Side-chain swaps in a nanobody against 7-alpha-hydroxysteroid dehydrogenase

The target was 7-alpha-hydroxysteroid dehydrogenase from Klebsiella pneumoniae.

Target sequence: MNNSAKIALVTGGSRGLGRATVEALAQRGVNVVLTYKTCLAEANEVVTRVEALGARAIALPFSAGRNRHL

Starting nanobody, numbered sequentially along the chain: QVQLQESGGGLVQAGGSLRLSCAASGGTSSIIVMGWFRQAPGKEREFVAASVSIVDYTYYADSVRGRFTISRDNAKNTVYLEMNSLKPEDTAVYYCAAARWGTPSIPSASSYNFWGQGTQVTVSS

A model of the two together, with the target as the first chain:
Amino acid sequence: MNNSAKIALVTGGSRGLGRATVEALAQRGVNVVLTYKTCLAEANEVVTRVEALGARAIALPFSAGRNRHL
Amino acid sequence: QVQLQESGGGLVQAGGSLRLSCAASGGTSSIIVMGWFRQAPGKEREFVAASVSIVDYTYYADSVRGRFTISRDNAKNTVYLEMNSLKPEDTAVYYCAAARWGTPSIPSASSYNFWGQGTQVTVSS
């Protein structure tokens, strides 16, 4: 009923196991906040993939000294 | 349809403080990120700070970390920038910006879908 309202946070979601997790959540209609460390292009690919699967995503940089709360 | 309106700019002496506000209206449910950029005369627009509405996440440019604080009032669809320990180099037009889902580059102006008209902040020495 409310899968479009569900939001999951996936740290390190731009590659590897994190990316696989993000894509699995997107297939279930869960919207995803994912973090990435350095590679914007990889993060963008995952966001595009999530949107192609019918969910929403935003990718947030997660680097030392720039984030307050994650 | 989203409109952003800044307020709170003005003239202040170095070492002083200002609080900027940005109210969003029209279609605001699509907004996930709100933040601030600034542009000084003769310089390119630069990122200042951003807040994400759906998680407890803030992000600051190195030049303002520790001096500026971004906060949000979700009931009013309003973001604030508390600016302390102001320096002459903080003089700029400050722009509110907002982004929808999708775009990952918080510090990049091209990631933001909606922009305010700007408010002038002038810090005298």

All structures and effects on binding described here were computed predictions, not laboratory measurements.

The first candidate was Y57H/P104L. In the binder's CDR2, Tyr57 lay against target Leu60, Pro61, Asn67 and Leu70 and hydrogen-bonded to the Pro61 backbone. In CDR3, Pro104 touched target Asn44 and made a backbone hydrogen bond to Tyr36. Following these swaps, the target was predicted to be bound worse than by the baseline, here the starting design. No reliable pose emerged, but the smaller, more polar histidine may have covered the nonpolar patch poorly.

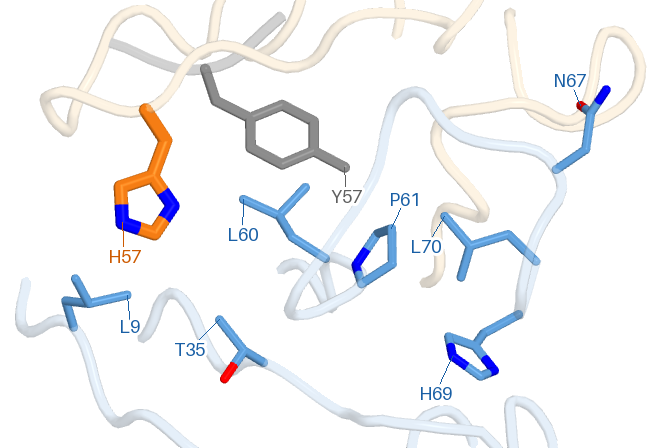
Y57H near target Leu60, Pro61, Asn67 and Leu70, with the old side chain gray, the new one orange and target residues blue. Throughout, dashed lines are the polar contacts of just the one model drawn; some don't hold up in repeat predictions, and the text doesn't count them.

W101S/G102E changed two CDR3 residues. Trp101 rested on target Ile7, Asn31, Arg56, Ala57 and Ile58, while Gly102 hydrogen-bonded backbone to backbone with Ala57. This variant's predicted binding was far weaker than the baseline's. It could not be placed reliably; plausibly serine left the broad strand surface uncovered, or glutamate disturbed the backbone pairing.

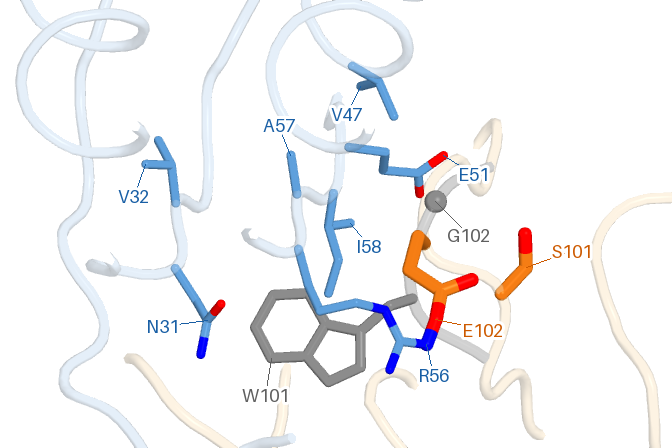
W101S/G102E near target Asn31, Arg56, Ala57 and Ile58.

I32F/I106V altered Ile32 in CDR1, which grazed target Ile58, and Ile106 in CDR3, which contacted target Leu60 and Pro61. In terms of predicted binding, it was a step backward. Both swaps preserved hydrophobicity, and without a dependable pose the cause remained unclear.

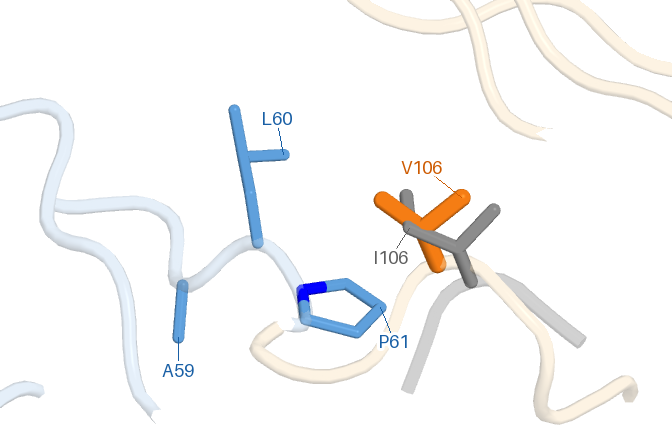
I106V near target Ala59, Leu60 and Pro61.

Y57H/P104D revisited the tyrosine on target Leu60 and Pro61 and the proline beside target Asn44. With these swaps, the target was expected to be bound far worse than by the baseline. The pose was again uncertain. Only position 104 differed from the first candidate, suggesting that a negative charge suited it less than leucine did.

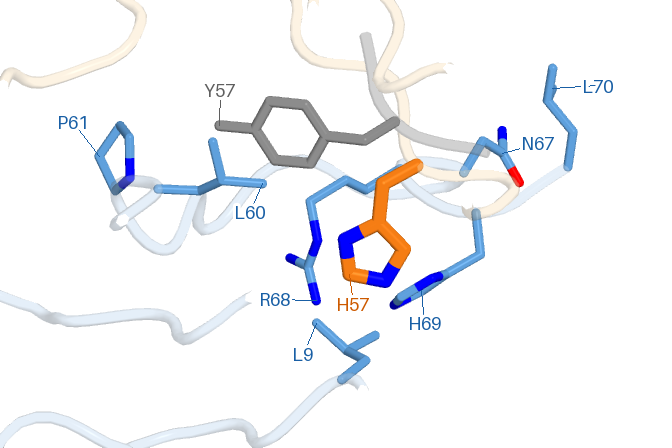
Y57H near target Leu60, Pro61, Asn67 and Leu70.

D56E/Y59D/G102L replaced Asp56, which touched target His69, Tyr59, which lay on target Pro61 and Asn67, and Gly102, the backbone partner of target Ala57. Its modelled binding was weaker than the baseline's, with no trustworthy pose. A charge beside the proline ring or bulk at the backbone pairing could have been responsible.

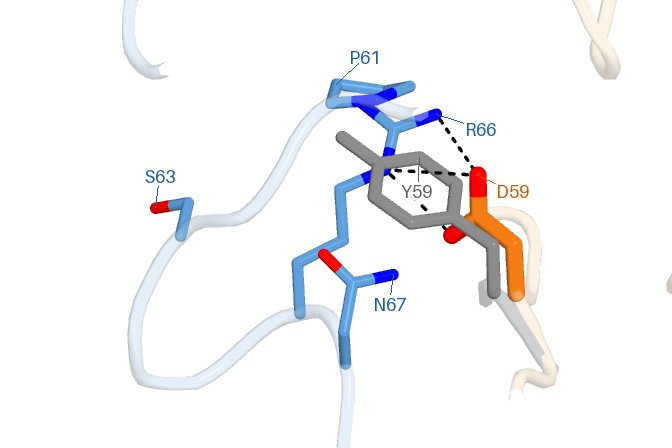
Y59D near target Pro61, Arg66 and Asn67.

Y57F/Y59M/P104T exchanged both tyrosines flanking target Pro61, along with the proline beside target Asn44. For predicted binding this was an improvement, and it became the baseline. The pose shifted: Phe57 kept target Leu60 and Pro61, Met59 kept Pro61, Thr104 and Ile32 settled on Ile58, and Thr103 reached Asn44 and Val47. Contacts with target Leu40 and His69 faded, as did a salt bridge from binder Asp62 to target Arg66. Nonpolar packing on the strands and helix apparently outweighed these losses, though no single swap could be credited.

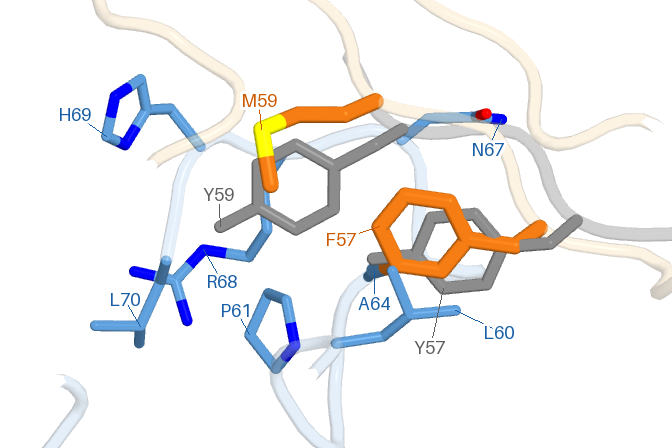
Y57F/Y59M near target Leu60, Pro61, Asn67 and Leu70.

S30T/G102S/T104S involved Ser30 in CDR1, which brushed target Arg56, Gly102, paired with target Ala57, and Thr104, on target Ile58. After these swaps, the target was predicted to be bound far worse than by the baseline. Ser102 only skimmed target Glu51 and Ala57, and Thr30 made no lasting contact. Ser104 traded Ile58 for a hydrogen bond to target Asn44, which Thr103 no longer touched. The new bond probably could not replace the lost backbone pairing and packing.

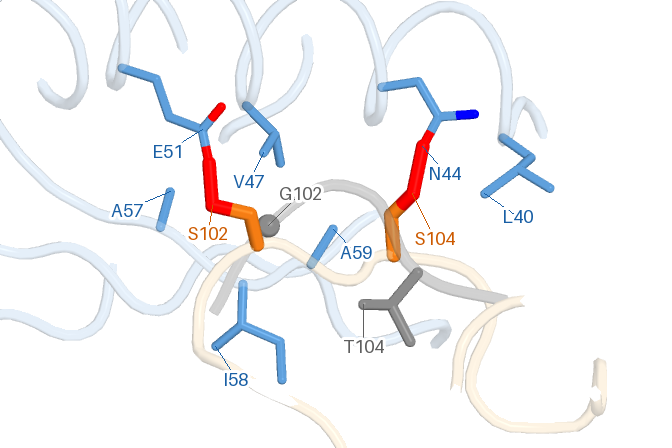
G102S/T104S near target Asn44, Glu51, Ala57 and Ile58.

D56P/S105N changed Asp56, now without a stable target contact, and Ser105, which grazed target Leu40. This candidate's computed binding was stronger than the baseline's, and both swaps were carried forward. Asn105 rested on Leu40, and Thr104 gained a backbone hydrogen bond to target Asn44. The longer asparagine may have seated CDR3 against the helix, while Pro56, making no steady contact, may have stiffened CDR2.

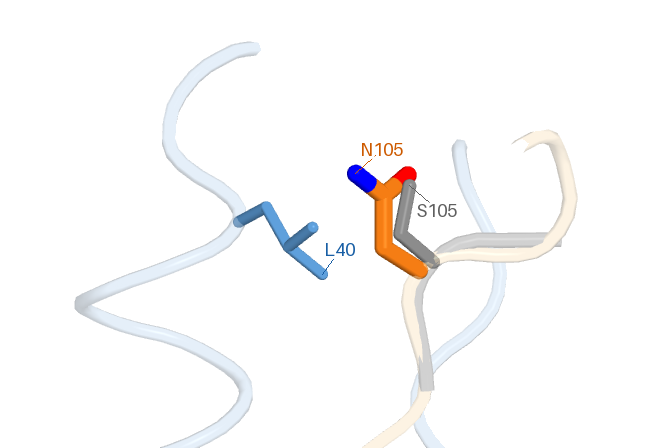
S105N beside target Leu40.

M59Y/T103Q/I106S replaced Met59 on target Pro61, Thr103 on target Asn44 and Val47, and Ile106, lightly touching target Leu60 and Pro61. In predicted binding it fell behind the baseline. Gln103 left the helix to pair with the backbone of target Ala59, Tyr59 added target Leu70, and Ser106 brushed target Tyr36 and Pro61. Despite other new contacts, Ile54 lost target Val33 and Phe57 lost Pro61, so poorer hydrophobic packing was a likely cause.

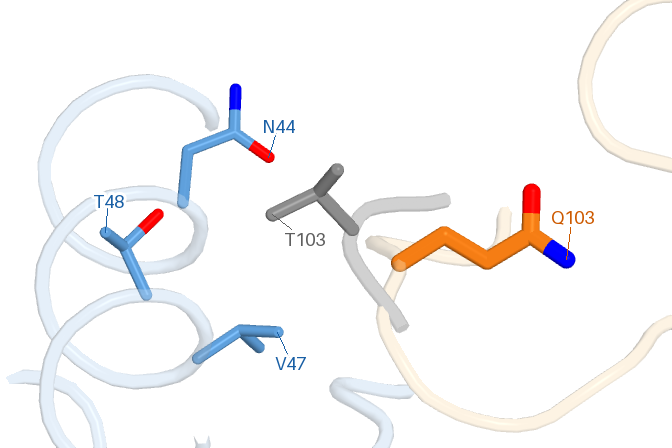
T103Q near target Asn44, Val47 and Thr48.

M59Y/S111D combined a swap at Met59, on target Pro61, with one at Ser111, a CDR3 residue lacking steady contact. Following it, the target was expected to be bound far worse than by the baseline. Tyr59 still touched Pro61 and Asp111 stayed clear. However, Thr103 moved from target Asn44 and Val47 to Ile58 and Ala59, and Thr104 lost its backbone bond to Asn44. Release of the helix may explain the drop, although the contacts did not show which swap caused it.

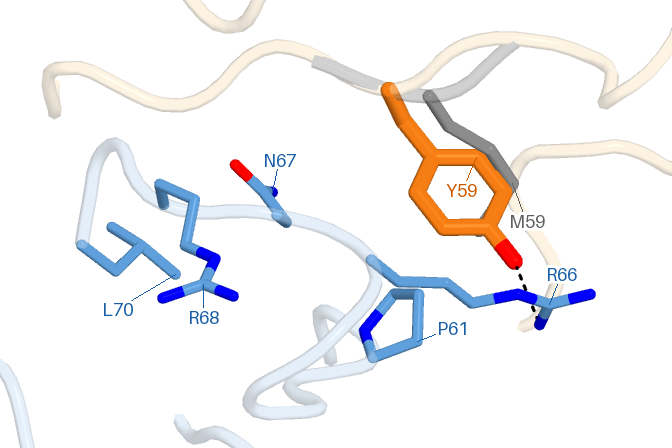
M59Y near target Pro61, Asn67 and Leu70.

W101S/I106L altered Trp101, whose footprint now included target Val33, and Ile106, at the edge of target Leu60 and Pro61. Predicted binding was far weaker than the baseline's, and no convincing pose was found. Removing the large indole ring seemed a likelier cause than exchanging isoleucine for leucine.

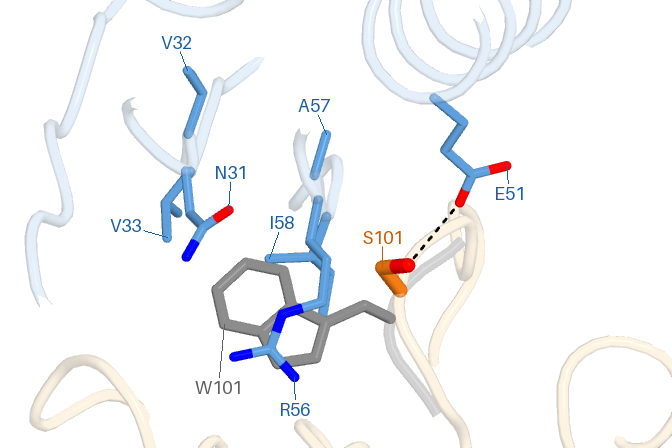
W101S near target Asn31, Val33, Arg56 and Ile58.

I54L/M59Y/W101F changed Ile54, on target Ile7 and Val33, Met59, on target Pro61, and Trp101, on the strands. In terms of modelled binding, it was a large step backward, without a reliable pose. Phenylalanine may have been too small to span the tryptophan site, but the other swaps could have contributed.

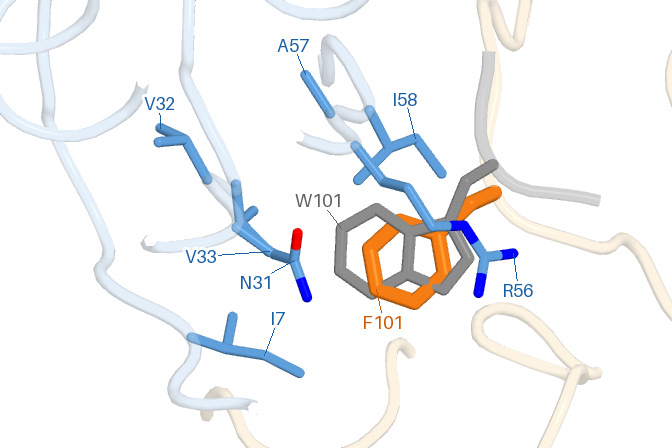
W101F near target Ile7, Val33, Arg56 and Ile58.

V33L/T103P replaced binder Val33 in CDR1, which brushed target Ile58, and Thr103, on target Asn44 and Val47. With these swaps, the target was predicted to be bound better, and the candidate became the baseline. Leu33 and Pro103 kept the same partners, so contacts alone did not explain the gain. Proline may have held CDR3 in a shape that fitted the helix.

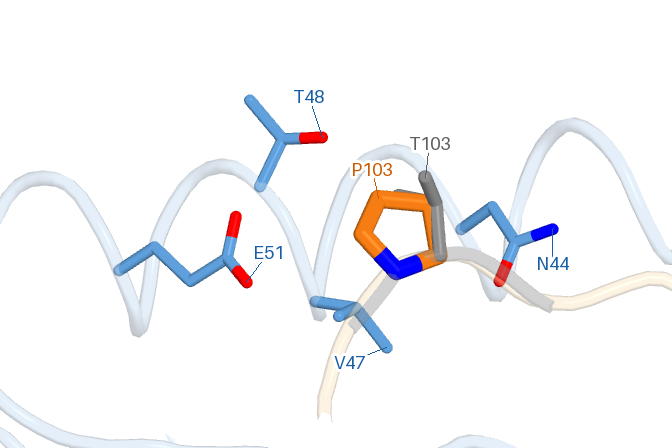
T103P near target Asn44, Val47, Thr48 and Glu51.

F57R/W101L exchanged Phe57, on target Leu60 and Pro61, and Trp101, spread from target Ile7 to Ile58. This variant's computed binding was far weaker than the baseline's, and its placement was uncertain. Arginine presumably suited the nonpolar patch poorly, and leucine offered much less surface than tryptophan.

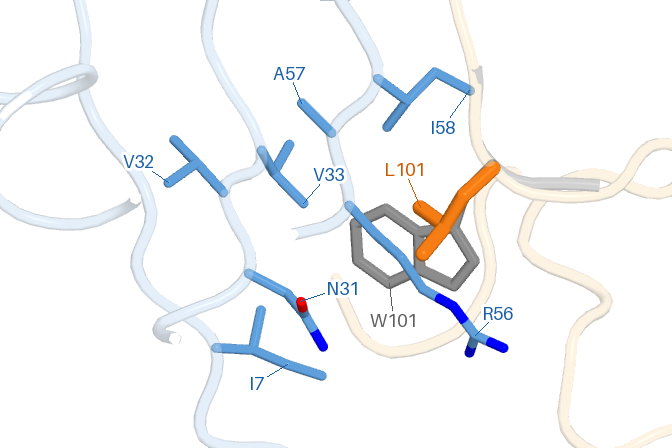
W101L, laid onto the baseline pose, near target Ile7, Val33, Arg56 and Ile58.

W101Y/P103Y put tyrosines in place of Trp101, on the target's strands, and Pro103, on target Asn44 and Val47. For predicted binding, this was a large setback, again without a dependable pose. Tyrosine may have failed to match the indole's shape at 101 or crowded the helix at 103.

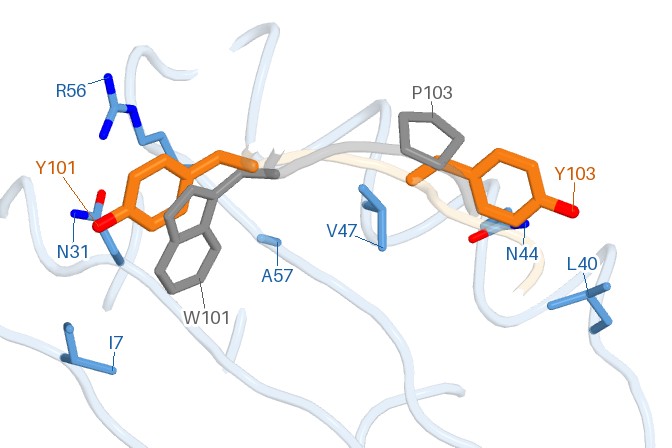
W101Y/P103Y, laid onto the baseline pose, near target Ile7, Asn44, Val47 and Arg56.

F57Y/P103A/N113P changed Phe57, on target Leu60 and Pro61, Pro103, on the helix, and Asn113, a CDR3 residue without steady contact. Afterward, the target was expected to be bound worse than by the baseline. In a shifted pose, Tyr57 regained target Leu70 and its bond to the Pro61 backbone, and the salt bridge to target Arg66 returned. Pro113 stayed clear, Ala103 moved to target Ile58 and Ala59, and Thr104 lost target Asn44 and Ile58. The restored polar contacts apparently did not compensate for leaving the helix.

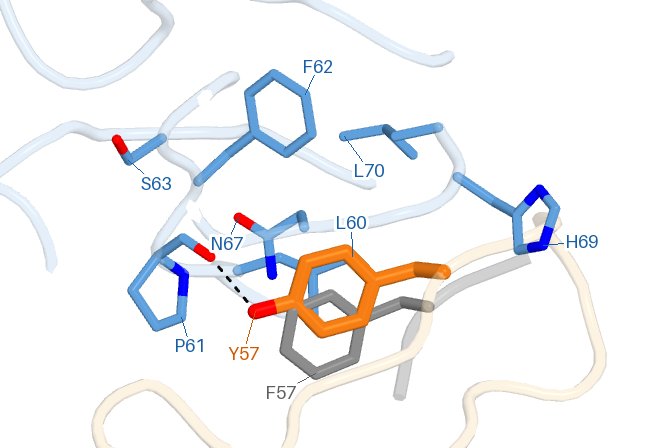
F57Y near target Leu60, Pro61, Asn67 and Leu70.

S29D/V55Y altered two lightly engaged residues, Ser29 in CDR1 near target Arg56 and Val55 in CDR2 near target Val33 and Leu60. Its predicted binding was on par with the baseline's, and it was not kept. Asp29 made a backbone hydrogen bond to Arg56, and Tyr55 lay on target Leu9 and Leu60. The contacts did not reveal why these additions brought no gain.

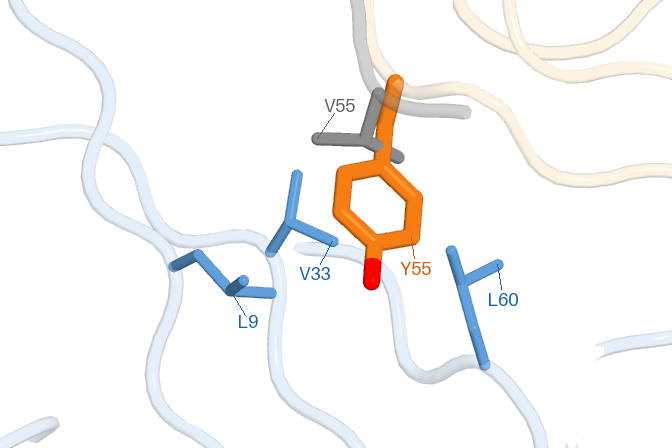
V55Y near target Leu9, Val33 and Leu60.

M59Y/T104P/N105S restored starting residues in place of Met59, now only brushing target Pro61, Thr104, on target Asn44 and Ile58, and Asn105, on target Leu40. In terms of predicted binding, it was a large step backward. Tyr59 contacted Pro61 and Pro104 kept the backbone bond to Asn44, but the pose shifted. Ser105 merely grazed Leu40, and Pro103 left Asn44 and Val47 for Ile58, again suggesting that the hold on the helix mattered.

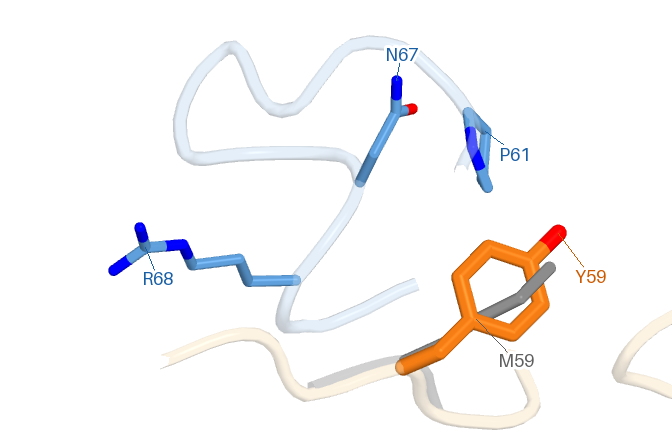
M59Y near target Pro61, Asn67 and Arg68.

The best design carried V33L/D56P/Y57F/Y59M/T103P/P104T/S105N. It had a confidently modelled interface and was predicted to bind far better than the starting nanobody.

Final sequence: QVQLQESGGGLVQAGGSLRLSCAASGGTSSIILMGWFRQAPGKEREFVAASVSIVPFTMYADSVRGRFTISRDNAKNTVYLEMNSLKPEDTAVYYCAAARWGPTNIPSASSYNFWGQGTQVTVSS

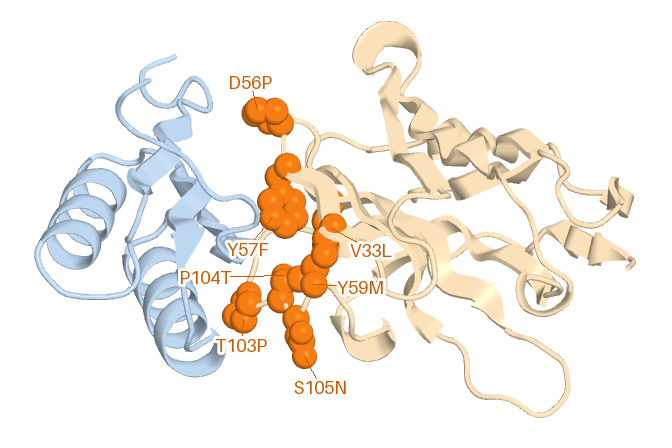
The final complex, with the target pale blue, the binder pale orange and side chains differing from the start as orange spheres.

Overall, the predictions favored a binder that covered the target's strands while holding the adjacent helix. On the strands, this meant tryptophan at 101 over target Ile7, Asn31, Val33 and Arg56 to Ile58, and glycine at 102 pairing with the Ala57 backbone. Nonpolar side chains completed the cover, with Ile32 on target Ile58, Ile54 on Ile7 and Val33, Val52 on Leu60, and Phe57 on Leu60 and Pro61. On the helix, the predictions favored a compact proline at 103 against target Asn44 and Val47, threonine at 104 bridging Asn44 and Ile58, and asparagine at 105 on Leu40.

They disfavored candidates that replaced Trp101 or Gly102, put histidine or arginine at 57 or aspartate at 59 or 104, or returned Met59 to tyrosine, although none of these swaps was tried alone. Extra hydrogen bonds and the salt bridge to target Arg66 were not predicted to make up for lost packing on the helix.